Antibody variants against a molybdopterin synthase catalytic subunit

A protein surface that mixes aromatic and aliphatic side chains with charges and exposed backbone poses a chemical problem: an antibody must cover the greasy parts while compensating any polar groups it strips of water. This site on the molybdopterin synthase catalytic subunit from Campylobacterales spreads that mixture across helices, strands and loops.

The target sequence: MLKIIQGALDTRELLKAYQEEACAKNFGAFCVFVGIVRKEDNIQGLSFDIYEALLKTWFEKWHHKAKDLGVVLKMAHSLGDVLIGQSSFLCVSMGKNRKNALELYENFIEDFKHNAPIWKYDLIHNKRIYAKERSHPLKGSGLLA

The starting antibody Fv: VH: QVQLQESGPGLVKPSETLSLTCTVSGFILSRIYVHWVRQAPGKGLEWLGVINTGGFTAYNTPFTSRLTISVDTSKNQFSLKLSSVTAADTAVYYCARQDVPALRHWGQGTLVTVSS VL: EIVLTQSPDFQSVTPKEKVTITCRASQSVSNSLHWYQQKPDQSPKLLIKHASILVSGIPSRFSGSGSGTDFTLTINSLEAEDAATYYCQQTEELPTTFGQGTKLEIK

Computed backbone of the complex, before any changes:
Amino acid sequence: MLKIIQGALDTRELLKAYQEEACAKNFGAFCVFVGIVRKEDNIQGLSFDIYEALLKTWFEKWHHKAKDLGVVLKMAHSLGDVLIGQSSFLCVSMGKNRKNALELYENFIEDFKHNAPIWKYDLIHNKRIYAKERSHPLKGSGLLA
Amino acid sequence: QVQLQESGPGLVKPSETLSLTCTVSGFILSRIYVHWVRQAPGKGLEWLGVINTGGFTAYNTPFTSRLTISVDTSKNQFSLKLSSVTAADTAVYYCARQDVPALRHWGQGTLVTVSS
Amino acid sequence: EIVLTQSPDFQSVTPKEKVTITCRASQSVSNSLHWYQQKPDQSPKLLIKHASILVSGIPSRFSGSGSGTDFTLTINSLEAEDAATYYCQQTEELPTTFGQGTKLEIK
């Protein structure tokens, strides 16, 4: 299940619901990753734009891949503003045992970082500023975004 | 400014594979998504699919068996292959870059005619 | 798949008049609806995003309104250069789809 939530995540509430599902399925392993907005320079936080239809399609491909391995993936991501110390991303990989739950875990998070249709901005003085360090030129272009 | 340019043969024989390339240049964001859209002569716009720089793809349902979209990041090129073409695949083919989620930057388009 | 139906299919208009084009979605698309202009032998050009947000560089005579299933593109003082075909697009769900188009001609 993918959830897109306006503002900061309530990770405790989300994890409670996901753990109840793991127990109902008699799963013995539950792996969690939480993205927390860190204090950096002059930022107040981060802000996110999402192409929701594409994010759903991207996640469904991972969800089906996980299902073929007996793994259930859960993900929640923030839309809009998230302040320093709040959480913007949560994913859970759950399965029968440790090896099962961990099998896709790192690859999923790496693919999320590179391929999820989510754009991240610094929040500075209540304005959204595109951060140069999150921009990458196409190879051979000679330009930076 | 961002620029997109479609290229490929303008004439393709029935039953063969249509192959197109979209070259992207200019100022870009780290997560670039390129869409393919076609327009049959005198008709409206039809979305074919999308790819990003990491190779994630999504296709319009009628095309899932015939369509492959790919990327070569070393050349800043996005490619489209449509197999088993018929006269119904005659169209102007566009590549376009999204600007969440609307299609802000379009190539000029390339006409592909499927004919014996 | 969400079907977008535009009205009218064609309209012949006089310069300086107000023009209204509608787009109706077969189910709610919230505000995930965008408007494009396409002149003959040119690629589409984005005018309005998210139902009502005017894209930078587009003349202020263009405006968009609506949400859910009913949307309107308005040209408040038509200029000769606005003769074109106009398309709406929804991005609420995949496959993203376009309306059939509305062709505007100058009398």
């Amino acid at each position: 299940m993918l959830k897109i939530i306006q503002g900061a995540l309530d990770t405790r509430e989300l994890l409670k619901a996901y753990q109840e599902e793991a127990c109902a399925k008699n799963f013995g392993a539950f792996c969690v990753f939480v993205g927390i907005v860190r204090k950096e320079d002059n930022i107040q936080g981060l802000s996110f734009d999402i192409y929701e239809a594409l994010l759903k399609t991207w996640f469904e491909k991972w969800h089906h891949k996980a299902k073929d391995l007996g793994v259930v993936l859960k993900m929640a991501h923030s839309l809009g503003d998230v302040l320093i110390g709040q959480s913007s991303f949560l994913c859970v990989s759950m399965g029968k045992n440790r090896k099962n739950a961990l099998e896709l875990y790192e690859n999923f998070i790496e693919d999320f970082k590179h391929n999820a249709p989510i754009w991240k901005y610094d929040l500075i003085h209540n304005k959204r500023i595109y951060a140069k360090e999150r921009s990458h030129p196409l190879k051979g272009s000679g330009l930076l975004a | 400014q961002v620029q997109l340019q479609e290229s490929g043969p303008g004439l393709v024989k029935p039953s063969e594979t249509l192959s197109l390339t979209c070259t992207v240049s200019g100022f870009i964001l780290s997560r670039i998504y390129v869409h393919w859209v076609r327009q049959a002569p005198g008709k409206g716009l039809e979305w074919l699919g999308v790819i990003n720089t990491g190779g994630f793809t999504a296709y319009n349902t009628p095309f899932t068996s015939r369509l492959t979209i790919s990327v070569d990041t070393s050349k800043n090129q996005f490619s489209l292959k449509l197999s088993s073409v018929t006269a119904a695949d005659t169209a102007v083919y566009y590549c376009a870059r999204q600007d969440v989620p609307a299609l802000r930057h379009w190539g000029q388009g390339t006409l592909v005619t499927v004919s014996s | 798949e969400i079907v977008l139906t535009q009205s009218p299919d064609f309209q012949s208009v006089t310069p300086k008049e107000k023009v209204t084009i509608t787009c109706r979605a077969s189910q709610s698309v919230s505000n995930s609806l965008h408007w494009y202009q396409q002149k003959p032998d040119q690629s589409p050009k984005l005018l309005i995003k998210h139902a009502s947000i005017l894209v930078s560089g587009i003349p202020s005579r263009f405006s968009g309104s609506g949400s859910g299933t009913d949307f309107t593109l308005t040209i408040n003082s038509l200029e000769a250069e606005d003769a074109a075909t106009y398309y709406c697009q929804q991005t609420e769900e995949l496959p993203t789809t376009f309306g059939q188009g509305t062709k505007l001609e100058i009398k």

All structures and changes in binding here come from computation, not measurement. Antibody residues are marked VH or VL and numbered sequentially along each chain; unmarked residues belong to the target. Each candidate makes one swap in the parent sequence, meaning the best design so far.

Predicted binding after VH Phe27Leu, in CDR-H1, is better than that of the starting sequence. The ring rests against target Ala145, whereas leucine only grazes Gly142 and Leu143. Elsewhere, VH Phe56 gains contact with Asn115 and VH Asn76 with Leu143, so the benefit may be indirect. The swap is carried forward.

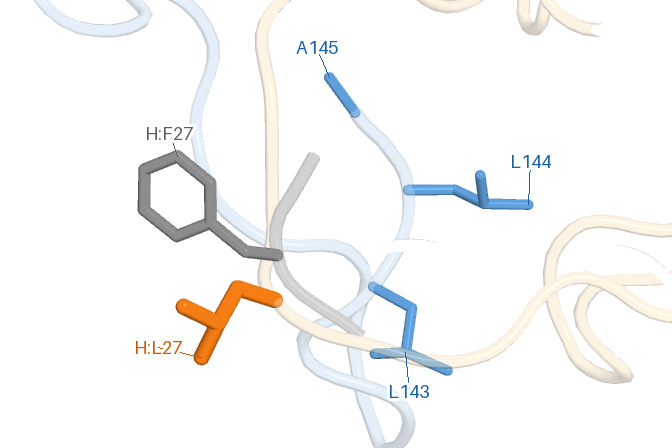
VH Phe27Leu, with the old side chain in gray, the new one in orange, and target Leu143, Leu144 and Ala145 in blue. The close-ups each come from a single predicted structure, whose polar contacts are dashed; a bond that most other predictions lack is treated as absent in the text.

If VH Tyr33Phe is introduced into CDR-H1, binding is expected to improve. Both rings lie against target Leu54, Pro117 and Trp119. Removing the hydroxyl sacrifices a hydrogen bond to the Asn115 backbone, while VH Asn52 gains packing against that residue. Perhaps the bond does not repay the cost of taking the hydroxyl out of water. Phenylalanine joins the parent sequence.

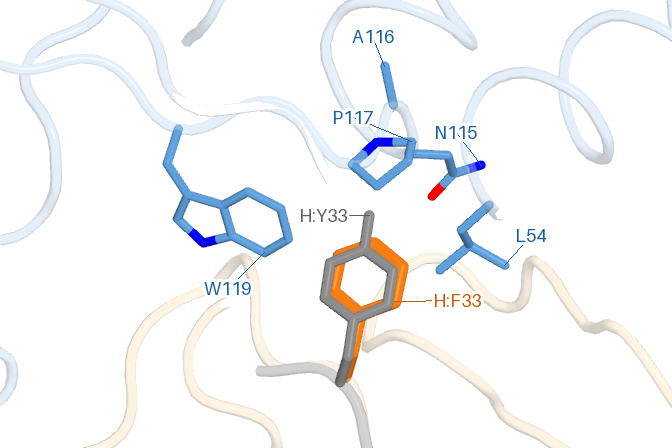
VH Tyr33Phe beside target Leu54, Asn115, Pro117 and Trp119.

Following VL Glu92Arg, in CDR-L3, the antibody is predicted to bind about as tightly as its parent. Glutamate skims target Ala53, and arginine skims Glu52 as well, in a shifted pose. The reversed charge forms no salt bridge, and the swap is set aside.

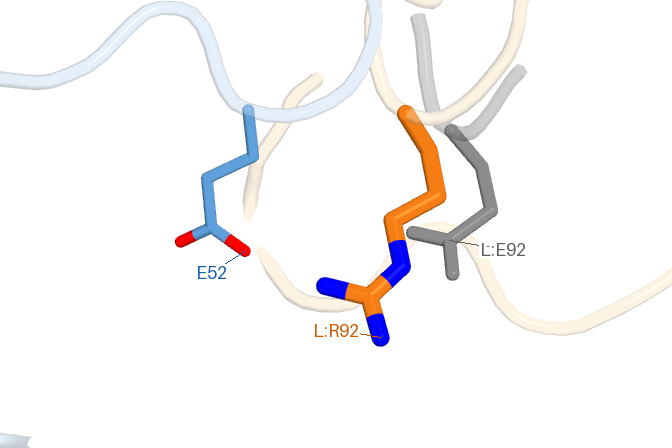
VL Glu92Arg near target Glu52.

If VH Val100Tyr is made in CDR-H3, the modelled antibody binds equally well. Tyrosine keeps valine's contact with target Trp119 and adds Asp49 and Ile50. CDR-H2 also gains contacts, but VH Pro101 loses Tyr51. These changes may offset one another, and valine stays.

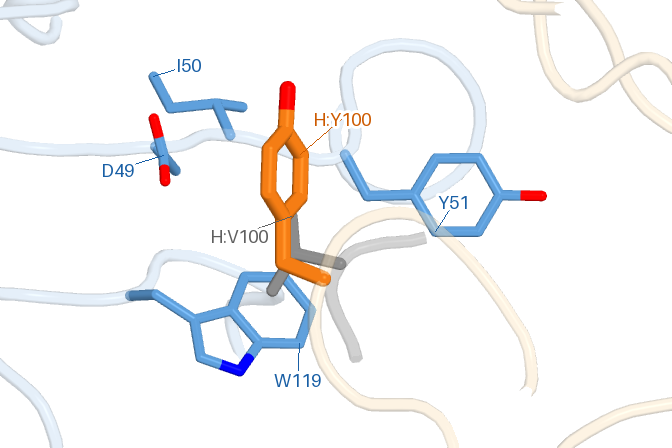
VH Val100Tyr with target Asp49, Ile50, Tyr51 and Trp119.

Swapped into the parent sequence, VH Leu29Lys does not appreciably alter predicted binding. This CDR-H1 leucine only brushes target Tyr130, and lysine brushes Tyr130 and Leu144. Such loose contact probably lets the charge remain solvated. The parent is unchanged.

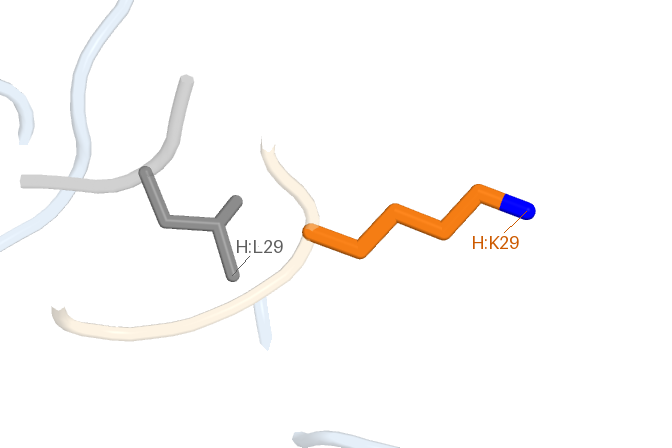
VH Leu29Lys, with the old antibody laid onto the new pose.

Computed binding after VL Glu93Arg is on par with that of the parent. Either side chain at this CDR-L3 position makes only glancing contact with target Ala53, whose methyl group offers nothing to either charge. Glutamate remains.

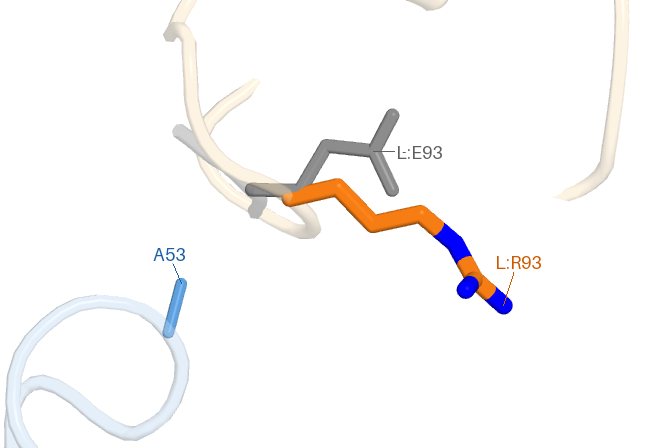
VL Glu93Arg near target Ala53.

If VH Phe33Ile is introduced, binding is predicted to weaken greatly. Isoleucine still meets target Leu54, Pro117 and Trp119, but the pose shifts, and the list of partners alone does not explain the loss. Since phenylalanine outperforms both tyrosine and isoleucine, the likely preference is for a flat, wholly nonpolar ring, which a short branched chain cannot mimic. Phenylalanine stays.

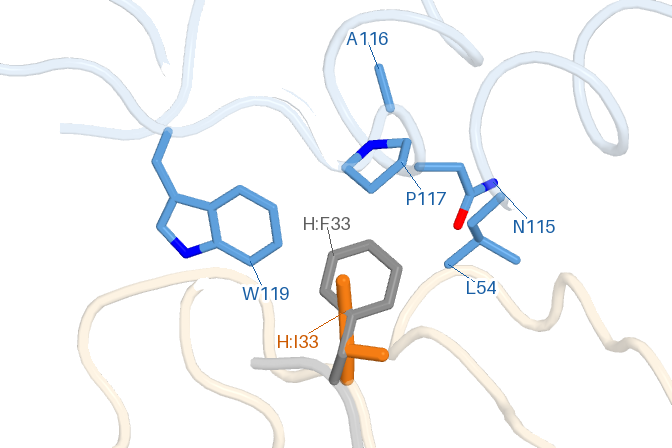
VH Phe33Ile beside target Leu54, Pro117 and Trp119.

Following VH Phe56His, in CDR-H2, the modelled antibody binds far less tightly. Phenylalanine sits against target Leu54, Trp58, Lys61 and Asn115. Histidine keeps Trp58 and Asn115 and hydrogen-bonds to Asp111, but gives up Leu54 and Lys61. The pose moves, VH Val50 loses Leu54, and VH Asn52 loses a hydrogen bond to Asn115. The smaller, more polar ring apparently cannot replace broad hydrophobic packing, and the swap is dropped.

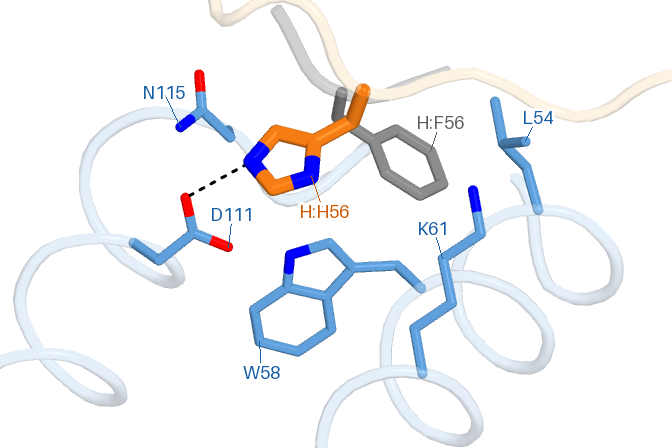
VH Phe56His among target Leu54, Trp58, Lys61, Asp111 and Asn115.

If VH Ile28Tyr is made in CDR-H1, the antibody is expected to bind about equally well. Isoleucine has no consistent partner in the parent, while tyrosine reaches target Pro137, Ser141, Gly142 and Leu144, and its backbone hydrogen-bonds to that of Leu144. The contacts do not explain why this brings no gain, although ordering a loop can carry a cost. Isoleucine is retained.

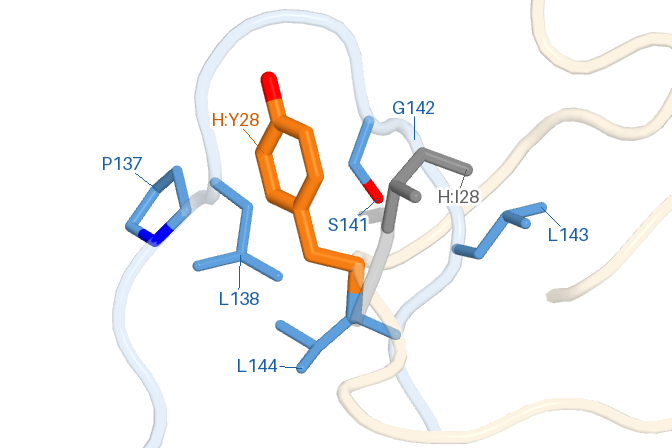
VH Ile28Tyr along target Pro137, Ser141, Gly142 and Leu144.

Placed in the parent sequence, VH Arg31Ser leaves computed binding about the same. This CDR-H1 arginine hydrogen-bonds to the backbone of target Lys113 and Ile118. With serine the pose shifts, and a backbone-to-backbone bond forms with Gly142, possibly compensating. The parent keeps arginine.

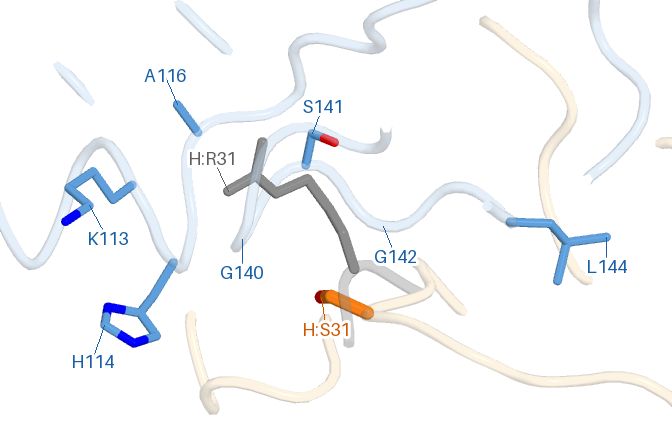
VH Arg31Ser with target Lys113, Ala116 and Gly142.

Predicted binding after VL Glu92Phe is level with that of the parent. Like glutamate, the ring only grazes target Ala53, and a few added VH contacts make no evident difference. Acidic, basic and aromatic residues thus fare alike here, suggesting a position on the rim. The swap is not kept.

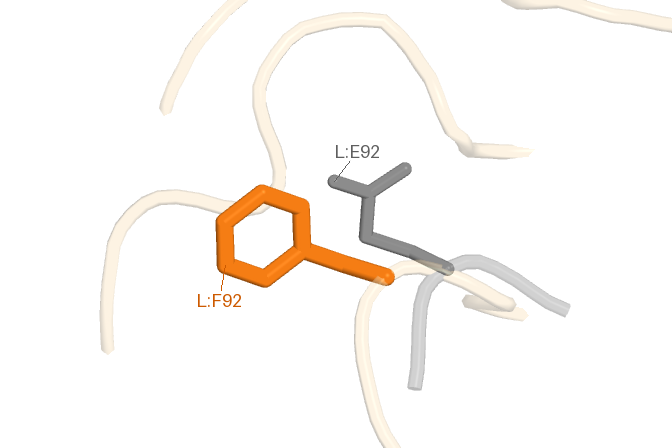
A close-up of VL Glu92Phe.

If VH Val100Ser is introduced, binding is expected to weaken. Valine leans on target Trp119, whereas serine holds no lasting contact, and the CDR-H2 contacts rearrange. Given that tyrosine is tolerated, this position seems to need enough nonpolar surface to reach the indole, with some freedom of shape. Valine stays.

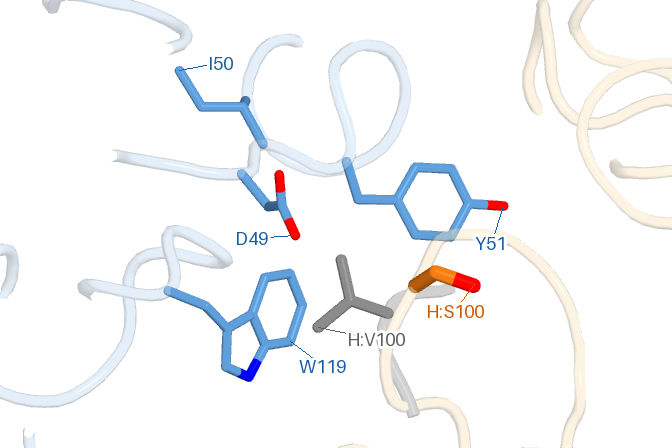
VH Val100Ser with target Asp49, Ile50, Tyr51 and Trp119.

Following VH Gln98Met, in CDR-H3, the antibody is predicted to bind more tightly. Both residues touch target Tyr51 and Trp119, and VH Val100 now reaches Tyr51 too. Methionine offers similar length with a thioether in place of a polar amide, which plausibly suits these aromatic neighbours. It enters the parent sequence.

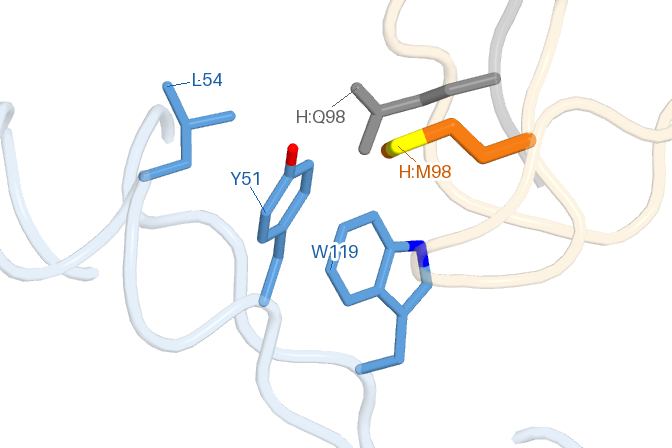
VH Gln98Met beside target Tyr51, Leu54 and Trp119.

If VL Thr96Ser is made in CDR-L3, the modelled antibody binds about as well as before. Both residues lie at the edge of contact with target Tyr51, so threonine's methyl group appears to contribute little. The parent is unchanged.

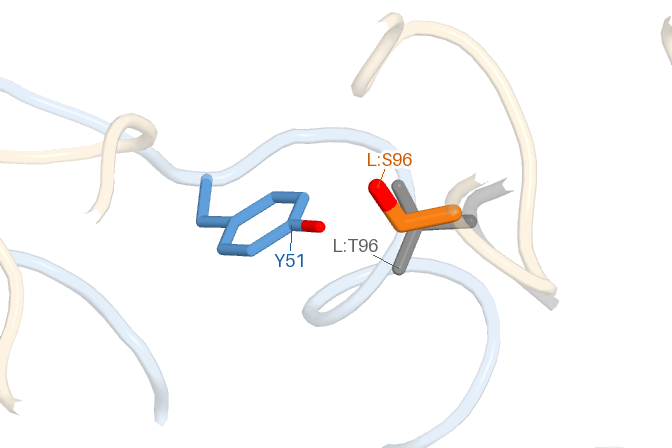
VL Thr96Ser near target Tyr51.

Swapped into the parent sequence, VH Met98Val impairs predicted binding. Valine keeps target Trp119 but loses Tyr51. Although VH His35 picks up that ring, VH Ser30 loses Tyr130 and VH Thr53 loses Leu138. Glutamine has length and valine is nonpolar, but the position seems to reward having both. Methionine stays.

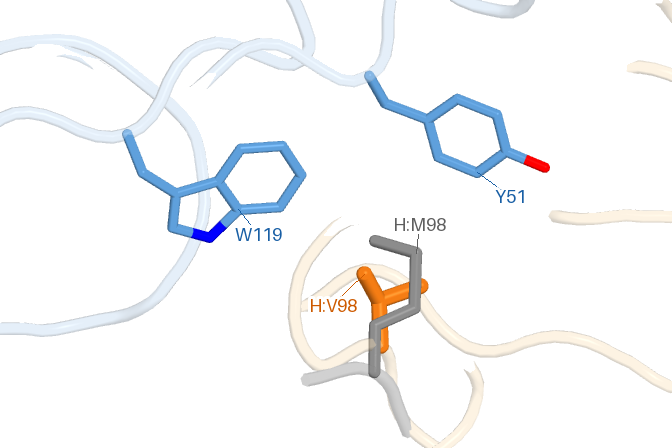
VH Met98Val beside target Tyr51 and Trp119.

The best design overall carries VH Phe27Leu/Tyr33Phe/Gln98Met and is predicted to bind far better than the start, with a confidently modelled interface.

Its sequence: VH: QVQLQESGPGLVKPSETLSLTCTVSGLILSRIFVHWVRQAPGKGLEWLGVINTGGFTAYNTPFTSRLTISVDTSKNQFSLKLSSVTAADTAVYYCARMDVPALRHWGQGTLVTVSS VL: EIVLTQSPDFQSVTPKEKVTITCRASQSVSNSLHWYQQKPDQSPKLLIKHASILVSGIPSRFSGSGSGTDFTLTINSLEAEDAATYYCQQTEELPTTFGQGTKLEIK

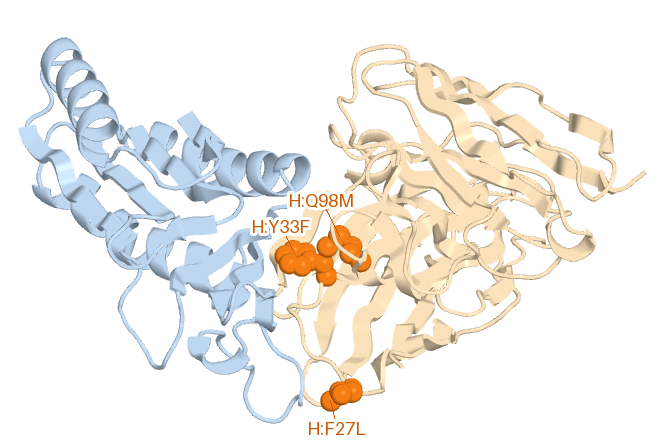
The whole final complex, with the target in pale blue, the antibody in pale orange, and side chains that differ from the start as orange spheres.

The predictions favor a binder that covers target Tyr51, Leu54, Trp58, Pro117 and Trp119 with well-fitted nonpolar side chains. That means phenylalanine at VH 33 and VH 56, the long, flexible methionine at VH 98, and valine or tyrosine at VH 100. Leucine is preferred to phenylalanine at VH 27, perhaps indirectly. Around this core, VH Arg31, VH Asn52 and VH Thr57 supply modelled hydrogen bonds, though the arginine is replaceable by serine and the other two are untested.

VH 28 and 29 and VL 92, 93 and 96 accept the swaps tried without predicted gain. The things to avoid lie in the core: a branched aliphatic residue in place of the ring at VH 33, a small polar ring at VH 56, a short side chain at VH 98, and a small polar one at VH 100.